# Designing a minibinder for a DUF1120 protein

The target is a DUF1120 domain-containing protein from an unclassified Luteibacter.

Target sequence: MNPCGCLIGVALALAPIGVRASDRADLSVAGTIMPSSCEAFVRGGQLDLGVIHFADLNPDETQPTHLVDKENKLDILCNGPARFALGATDLSDGGGNGRNFFGLGLGSNDKSIGHITISERNDGFMADGKRAYLTATEDRELWFASSKSPIPFSQADYLLGLNKTEGSSAGPDFVRQASMWLFIPVTIAPKADLVPGDELVLAGNVLFEIKYL

Starting binder, 71 residues: MRYINFYAKKGDKEYLVDAILFDDSDPDNPFDLEKAVADGEFADIFKFAMKNDPDFEFFAIDDKGKKVKVR

The two are predicted to dock like this:
């Protein structure tokens, strides 16, 4: 295409003085102020118990079978400093017959086929790269510090928070990231509670929720 | 695995303050919650809860529903 119309305009290098006459410039500044938010991640997403043979269960049919203890890691990553606590909800089809039990399902006889408990390893709690301490609440107002042992997750409104100061009753601190190593004892129901010959599917499902404070 | 939950009580309010997990598989030495409380095995459990309010009553409930007053 010939630029012949443009060539006539180009000869006028004298005309564009308007750019030189500008004695002002603007700077636009923009941003957003937002509340912090966090994500919780369980490594692997699934604890696979594999195949458990009925004959390998506790030969005393009135006693449960305790499997080798399992572990996992829970990570919490926030986009800024956040103050929160964690709750755990049993989403299984049942079998968690106790406040600290999370079910692995029911047999065809409507009895529990097993459960897990979930706590943290004693020194496995970190906040912002430093050792953290557990604190607990049921009403988000009164907070109890852990005294000795890891506190197991309990169902309902029992929330666990992180404090950077041992023994503090002030509730959770602001953190940007946290992690904990979960200690997960696994219990299979006594043989007397199981239907012999059934294929029993162990299916637990625990929802960890971040509750902002 | 078994558990004991430890509660602080004031008025009509009960607060779960701590817990332990334990193995009660030895038939020759069965766990006795009342004896363990009487022997003072759980005295340290409530040290921080007493700082919150020294008027709390303390008790333990195991996973079988047995309830024992600790303090």
């Amino acid at each position: 295409m010939n630029p012949c119309g443009c060539l006539i305009g180009v000869a006028l290098a004298l005309a564009p003085i308007g750019v030189r006459a500008s004695d002002r410039a603007d700077l636009s500044v923009a941003g957003t102020i937002m509340p912090s938010s966090c994500e919780a991640f369980v490594r692997g997403g699934q604890l696979d118990l594999g195949v458990i043979h009925f004959a390998d269960l506790n030969p005393d049919e009135t006693q449960p079978t305790h499997l080798v203890d399992k572990e996992n890691k829970l990570d919490i990553l926030c986009n800024g400093p956040a103050r929160f606590a964690l709750g755990a909800t049993d989403l299984s089809d049942g079998g968690g017959n106790g406040r600290n039990f999370f079910g692995l399902g029911l047999g065809s006889n409507d009895k529990s086929i097993g459960h897990i408990t979930i706590s943290e390893r004693n020194d496995g709690f970190m906040a912002d790269g430093k050792r953290a301490y557990l604190t607990a609440t049921e009403d988000r107002e009164l907070w109890f510090a852990s005294s000795k042992s890891p506190i197991p997750f309990s169902q309902a409104d029992y929330l666990l928070g992180l404090n950077k100061t041992e023994g503090s009753s002030a509730g959770p601190d602001f953190v940007r990231q946290a992690s904990m190593w979960l200690f997960i004892p696994v219990t299979i129901a006594p043989k007397a509670d199981l239907v012999p010959g059934d294929e029993l599917v162990l299916a637990g499902n625990v929802l960890f929720e971040i509750k902002y404070l | 695995m078994r558990y004991i939950n430890f509660y602080a009580k004031k008025g009509d309010k009960e607060y779960l303050v701590d817990a332990i997990l334990f193995d009660d598989s030895d038939p020759d030495n069965p766990f006795d919650l009342e004896k363990a409380v009487a022997d003072g095995e759980f005295a340290d459990i409530f040290k921080f809860a007493m700082k919150n309010d020294p008027d709390f009553e303390f008790f333990a409930i195991d996973d079988k529903g047995k309830k024992v007053k600790v303090r």

All structures and binding effects described here are computed, not measured.

## The second strand and second helix

The first mutant is L21I. Leu21, on the binder's second strand, rests against the target's Thr117 and Pro152. Relative to the starting design, L21I is predicted to bind better, and it becomes the reference, the best design so far. Ile21 keeps both contacts, and binder Val17 gains a backbone hydrogen bond to target Tyr158. Side chains branched at the beta carbon favor strands, so isoleucine may steady this one.

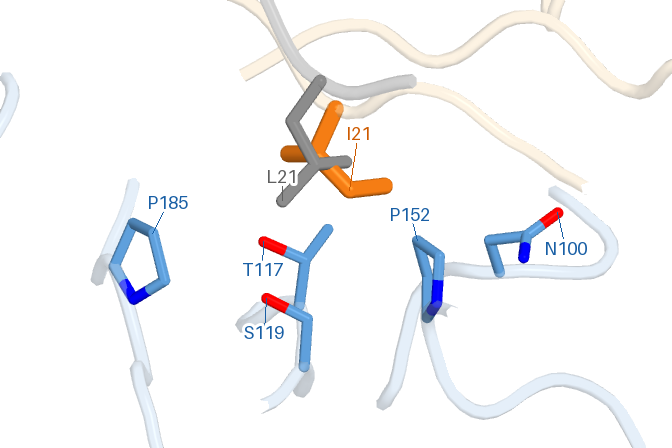
L21I near target Thr117 and Pro152, with the old side chain in gray, the new one in orange and target residues in blue. Dashes in these pictures mark polar contacts in a single prediction; the discussion ignores those that don't recur across predictions.

F48L changes a ring on the binder's second helix that lies against target Ala145, Ser146, Ser147 and Gly167. Here the edit sharply lowers predicted binding, and the reference stands. The mutant cannot be placed reliably on the target. In this version of the binder, leucine may cover too little of the loop surface.

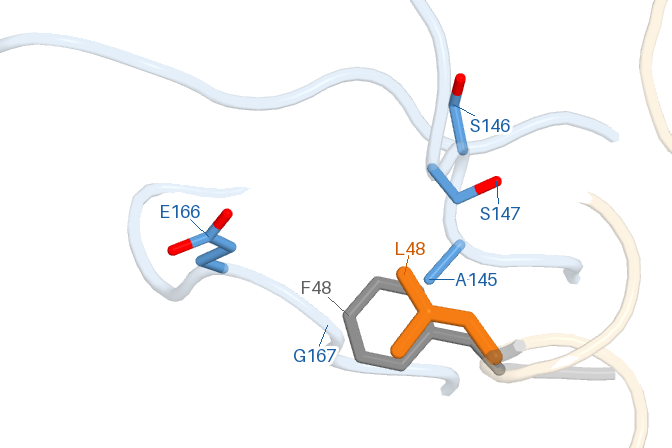
F48L with target Ala145, Ser146, Ser147, Glu166 and Gly167.

Next comes N5E/Y15H/D18G/D44A. Binder Asn5 hydrogen-bonds to target Asn100, Tyr15 leans on target Leu142 and Phe144, Asp18 grazes the loop around target Pro150, and the backbone of Asp44 bonds to target Ser147. Relative to the reference, these edits make the modelled interaction much weaker, and they are dropped. No dependable complex emerges. Histidine offers less nonpolar surface and glycine can loosen a strand, but no single edit can be blamed.

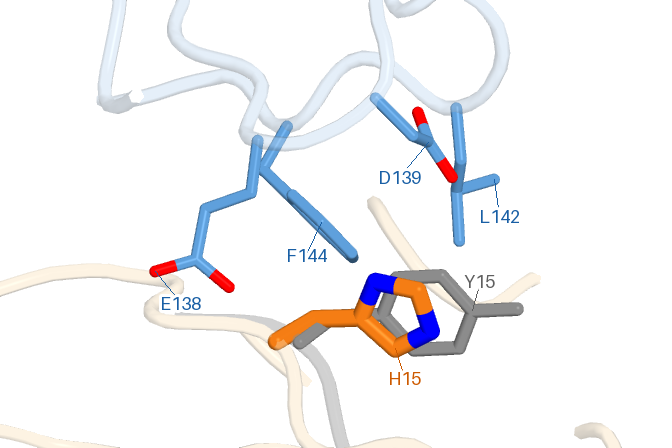
Y15H with target Glu138, Asp139, Leu142 and Phe144.

I45V shortens a residue of the binder's second helix that touches target Lys148 and bonds through its backbone to target Ser147. For this mutant, predicted affinity falls, so Ile45 stays. Valine keeps both contacts, which leaves the loss unexplained, though it is generally a poorer helix former.

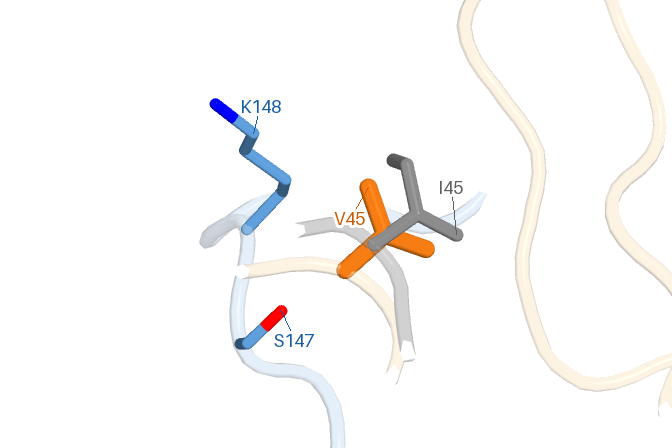
I45V beside target Ser147 and Lys148.

## Around the target's His66 and Pro152

D23S removes a charge from a binder loop that only brushes target His66. Binding under D23S is predicted to be impaired, and Asp23 is retained. The mutant's placement is uncertain. So faint a contact explains little, and aspartate may instead help shape its own loop.

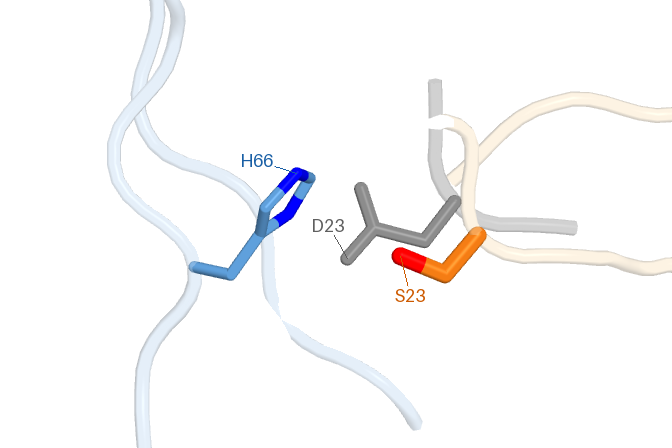
D23S near target His66.

D18T alters the binder's second strand, where Asp18 lightly meets target Ser146 to Lys148, Pro150 to Pro152, and Tyr158. D18T is expected to bind better than the reference and replaces it. Thr18 skims only the target's Pro150, Ile151, Pro152 and Tyr158. A compact, less polar side chain plausibly suits these largely nonpolar neighbors.

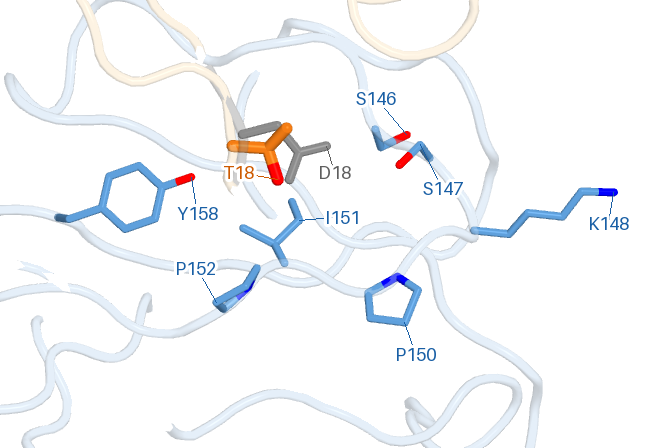
D18T with target Ser146 to Lys148, Pro150 to Pro152, and Tyr158.

T18F puts an aromatic ring in place of that lightly touching threonine. Here the edit lowers computed binding greatly, and Thr18 remains. No binding arrangement is convincing, which suggests that the space by the target's prolines cannot take a large ring.

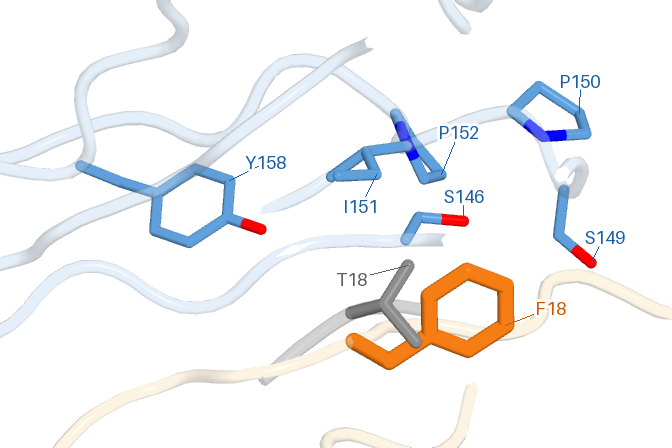
T18F with target Pro150, Ile151, Pro152 and Tyr158.

In I21L/D26N/K47G/F48Y, binder Ile21 starts against target Thr117 and Pro152, and Phe48 against target Ser147 and Glu166, while Asp26 and Lys47 have no lasting contacts. The edits make the predicted interaction far weaker than the reference's, and none is kept. Leu21 retains its partners, but Tyr48, Asn26 and Gly47 hold none. Binder Tyr3 loses target Gly98, and binder Asn52 loses its bond to the backbone of target Trp143. The added hydroxyl or the glycine in the helix could contribute, as could undoing L21I.

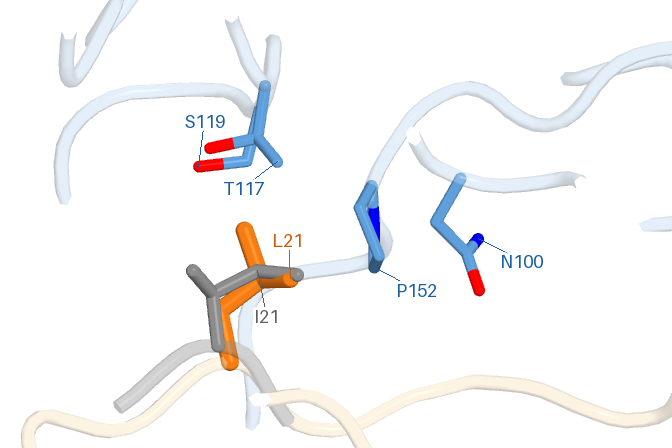
I21L with target Asn100, Thr117, Ser119 and Pro152.

## The target's Phe101 and Phe144 regions

D53N neutralizes a binder loop residue with no persistent target contact. For this mutant, computed affinity rises, making it the reference. Asn53 now grazes target Leu142 and Phe144, and binder Asn52 bonds to the backbone of target Gly167 and touches Ser169. Binder Met1 trades target Pro185 for His66, while Tyr3 loses target Gly98 and Asn100. A neutral amide may be easier to seat beside nonpolar groups than a carboxylate.

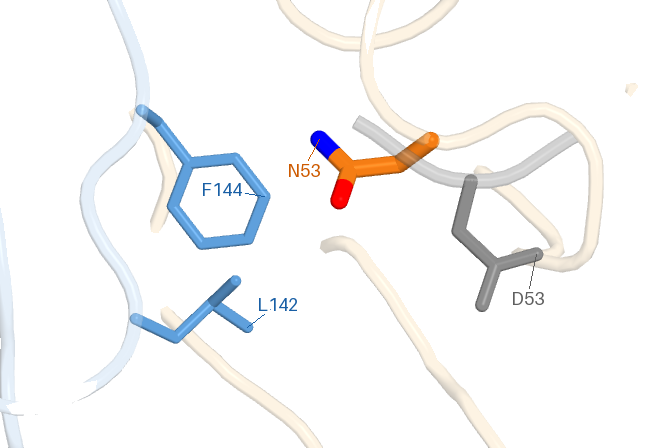
D53N beside target Leu142 and Phe144.

Y3M replaces a ring on the binder's first strand that sits against target Phe101. Predicted binding is impaired, so Tyr3 stays. Met3 reaches both Asn100 and Phe101 of the target, so lost partners are not the explanation. A flat, rigid ring may simply fit better than a flexible chain.

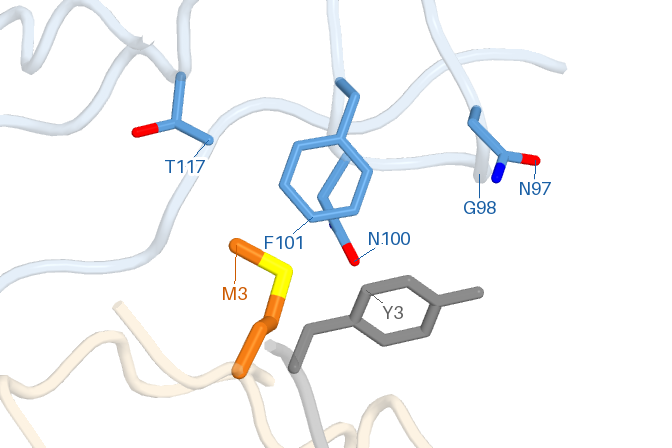
Y3M with target Gly98, Asn100 and Phe101.

The next mutant is E14Y/F42K/A43S/F48L. Binder Glu14 brushes target Glu138, Phe42 and Ala43 make no regular contact, and Phe48 spans target Ala145 to Ser147, Glu166 and Gly167. The mutant is predicted to bind better than the reference, and all four edits carry forward.

Tyr14 still brushes target Glu138, Ser43 grazes target Ser149, Lys42 stays clear, and Leu48 touches only target Ala145. Binder Met1 regains target Pro185, and Tyr3 regains target Gly98 and bonds to the backbone of Arg99. Binder Asn52 lets go of target Gly167 and Ser169. Removing an acid near Glu138 may ease repulsion, but no edit can be credited alone. F48L fared badly by itself earlier, so its effect seems to depend on the surrounding sequence.

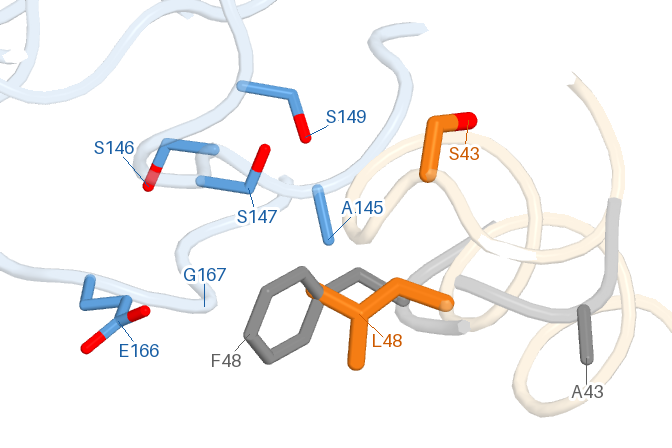
F48L and A43S with target Ala145 to Ser147, Ser149, Glu166 and Gly167.

Y7P/A8M/A19S/D63S changes binder Tyr7, which hydrogen-bonds to target Arg99, Ala8 against target Phe144, Ala19 against target Pro152, and Asp63 at the edge of target Phe101. Here the edits lower predicted binding steeply and are discarded. The complex cannot be modelled with confidence. Proline removes the tyrosine's bonding group and tends to disrupt strands, although methionine's bulk or serine's polarity could also matter.

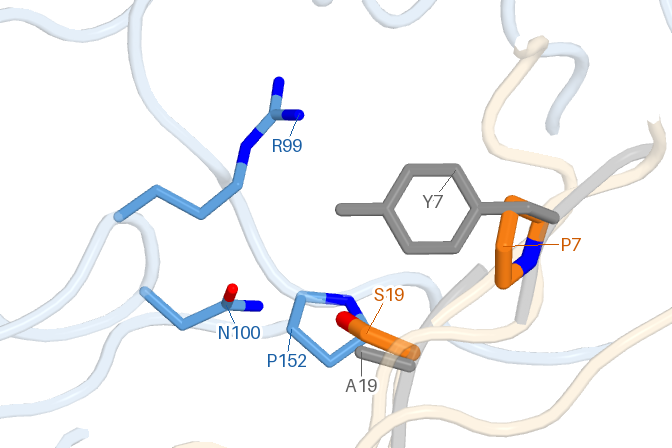
A19S and Y7P, laid onto the earlier design's pose, with target Arg99, Asn100 and Pro152.

F56A strips the ring from a binder loop residue that contacts target Leu142. Relative to the reference, it makes the computed interaction much weaker, so Phe56 is kept. No reliable placement is found. The ring probably supplies nonpolar contact and may also support the binder's fold.

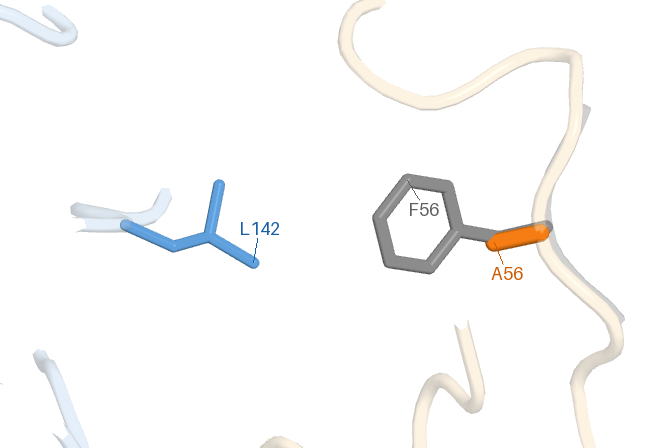
F56A, laid onto the earlier design's pose, near target Leu142.

A49R lengthens a residue of the binder's second helix that nestles against target Phe144. For this mutant, predicted affinity falls a long way, and Ala49 stays. Its position on the target is unresolved, but a long, charged side chain likely cannot fit where a methyl group meets the ring.

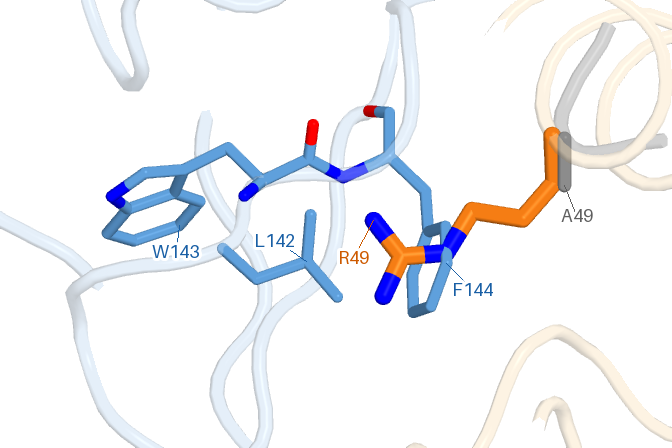
A49R, laid onto the earlier design's pose, with target Leu142, Trp143 and Phe144.

## The target's loop from Ala145 to Pro152

T18A trims binder Thr18, which skims target Pro150 to Pro152 and Tyr158. Binding is predicted to be roughly preserved, and the reference keeps threonine. Ala18 grazes just Ile151 and Tyr158 of the target. Binder Met1 loses target His66, and Tyr3 loses target Gly98 and Arg99, without evident cost. Threonine's hydroxyl and branching therefore seem dispensable.

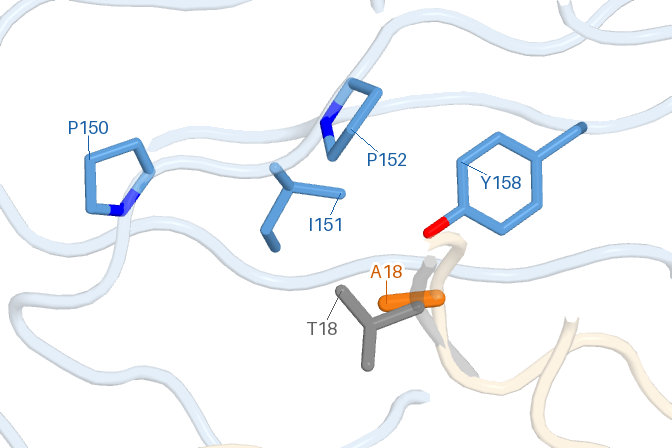
T18A with target Pro150, Ile151, Pro152 and Tyr158.

T18N puts an amide at the same lightly contacting site. It is expected to bind far worse than the reference and is set aside. No trustworthy complex forms. Because asparagine is neutral, charge alone cannot explain the preferences here. The site seems to favor side chains that are both small and not strongly polar.

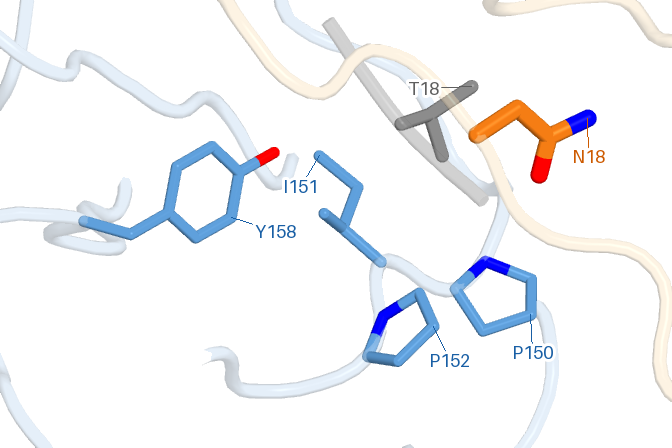
T18N with target Pro150, Ile151, Pro152 and Tyr158.

L48Y places a ring where binder Leu48 touches target Ala145. Here the edit lowers predicted binding drastically, so leucine stays. The mutant has no well-defined placement. Both mutants carrying Tyr48 fare badly, whereas phenylalanine served in earlier references, hinting that the hydroxyl is poorly accommodated.

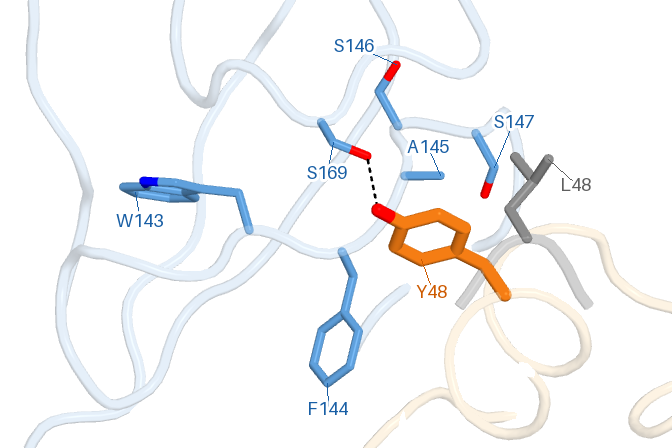
L48Y with target Trp143 to Ser147 and Ser169.

## What the target asks of a binder

The best design carries E14Y/D18T/L21I/F42K/A43S/F48L/D53N. It is predicted to bind far better than the start, with a confidently modelled interface.

Final sequence: MRYINFYAKKGDKYYLVTAIIFDDSDPDNPFDLEKAVADGEKSDIFKLAMKNNPDFEFFAIDDKGKKVKVR

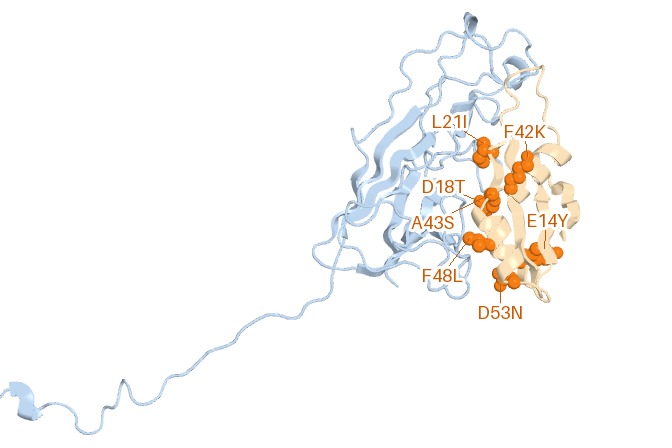
The final complex, with the target in pale blue, the binder in pale orange and side chains that differ from the start as orange spheres.

The predictions favor nonpolar cover for the target's Leu142 and Phe144, supplied by binder Ala8, Tyr15, Val17, Ile45, Ala49 and Phe56. They favor keeping position 49 small, isoleucine at 45, a ring at 56, and neutral asparagine nearby at 53. Position 48 takes phenylalanine or leucine, depending on the rest of the binder.

Around target Pro152, the predictions favor binder Ile21, with threonine or alanine at 18. Against the target's Gly98 to Phe101 loop, they prefer tyrosine to methionine at binder position 3. Binder Asn5 and Tyr7 add hydrogen bonds there, though neither was tested alone. The backbones of binder Leu16, Val17, Asp44 and Ile45 also bond to the target's Glu138, Tyr158, Ser149 and Ser147, respectively.

The binder changes to avoid, according to the predictions, are phenylalanine, asparagine or aspartate at 18, serine at 23, valine at 45, tyrosine at 48, arginine at 49 and alanine at 56.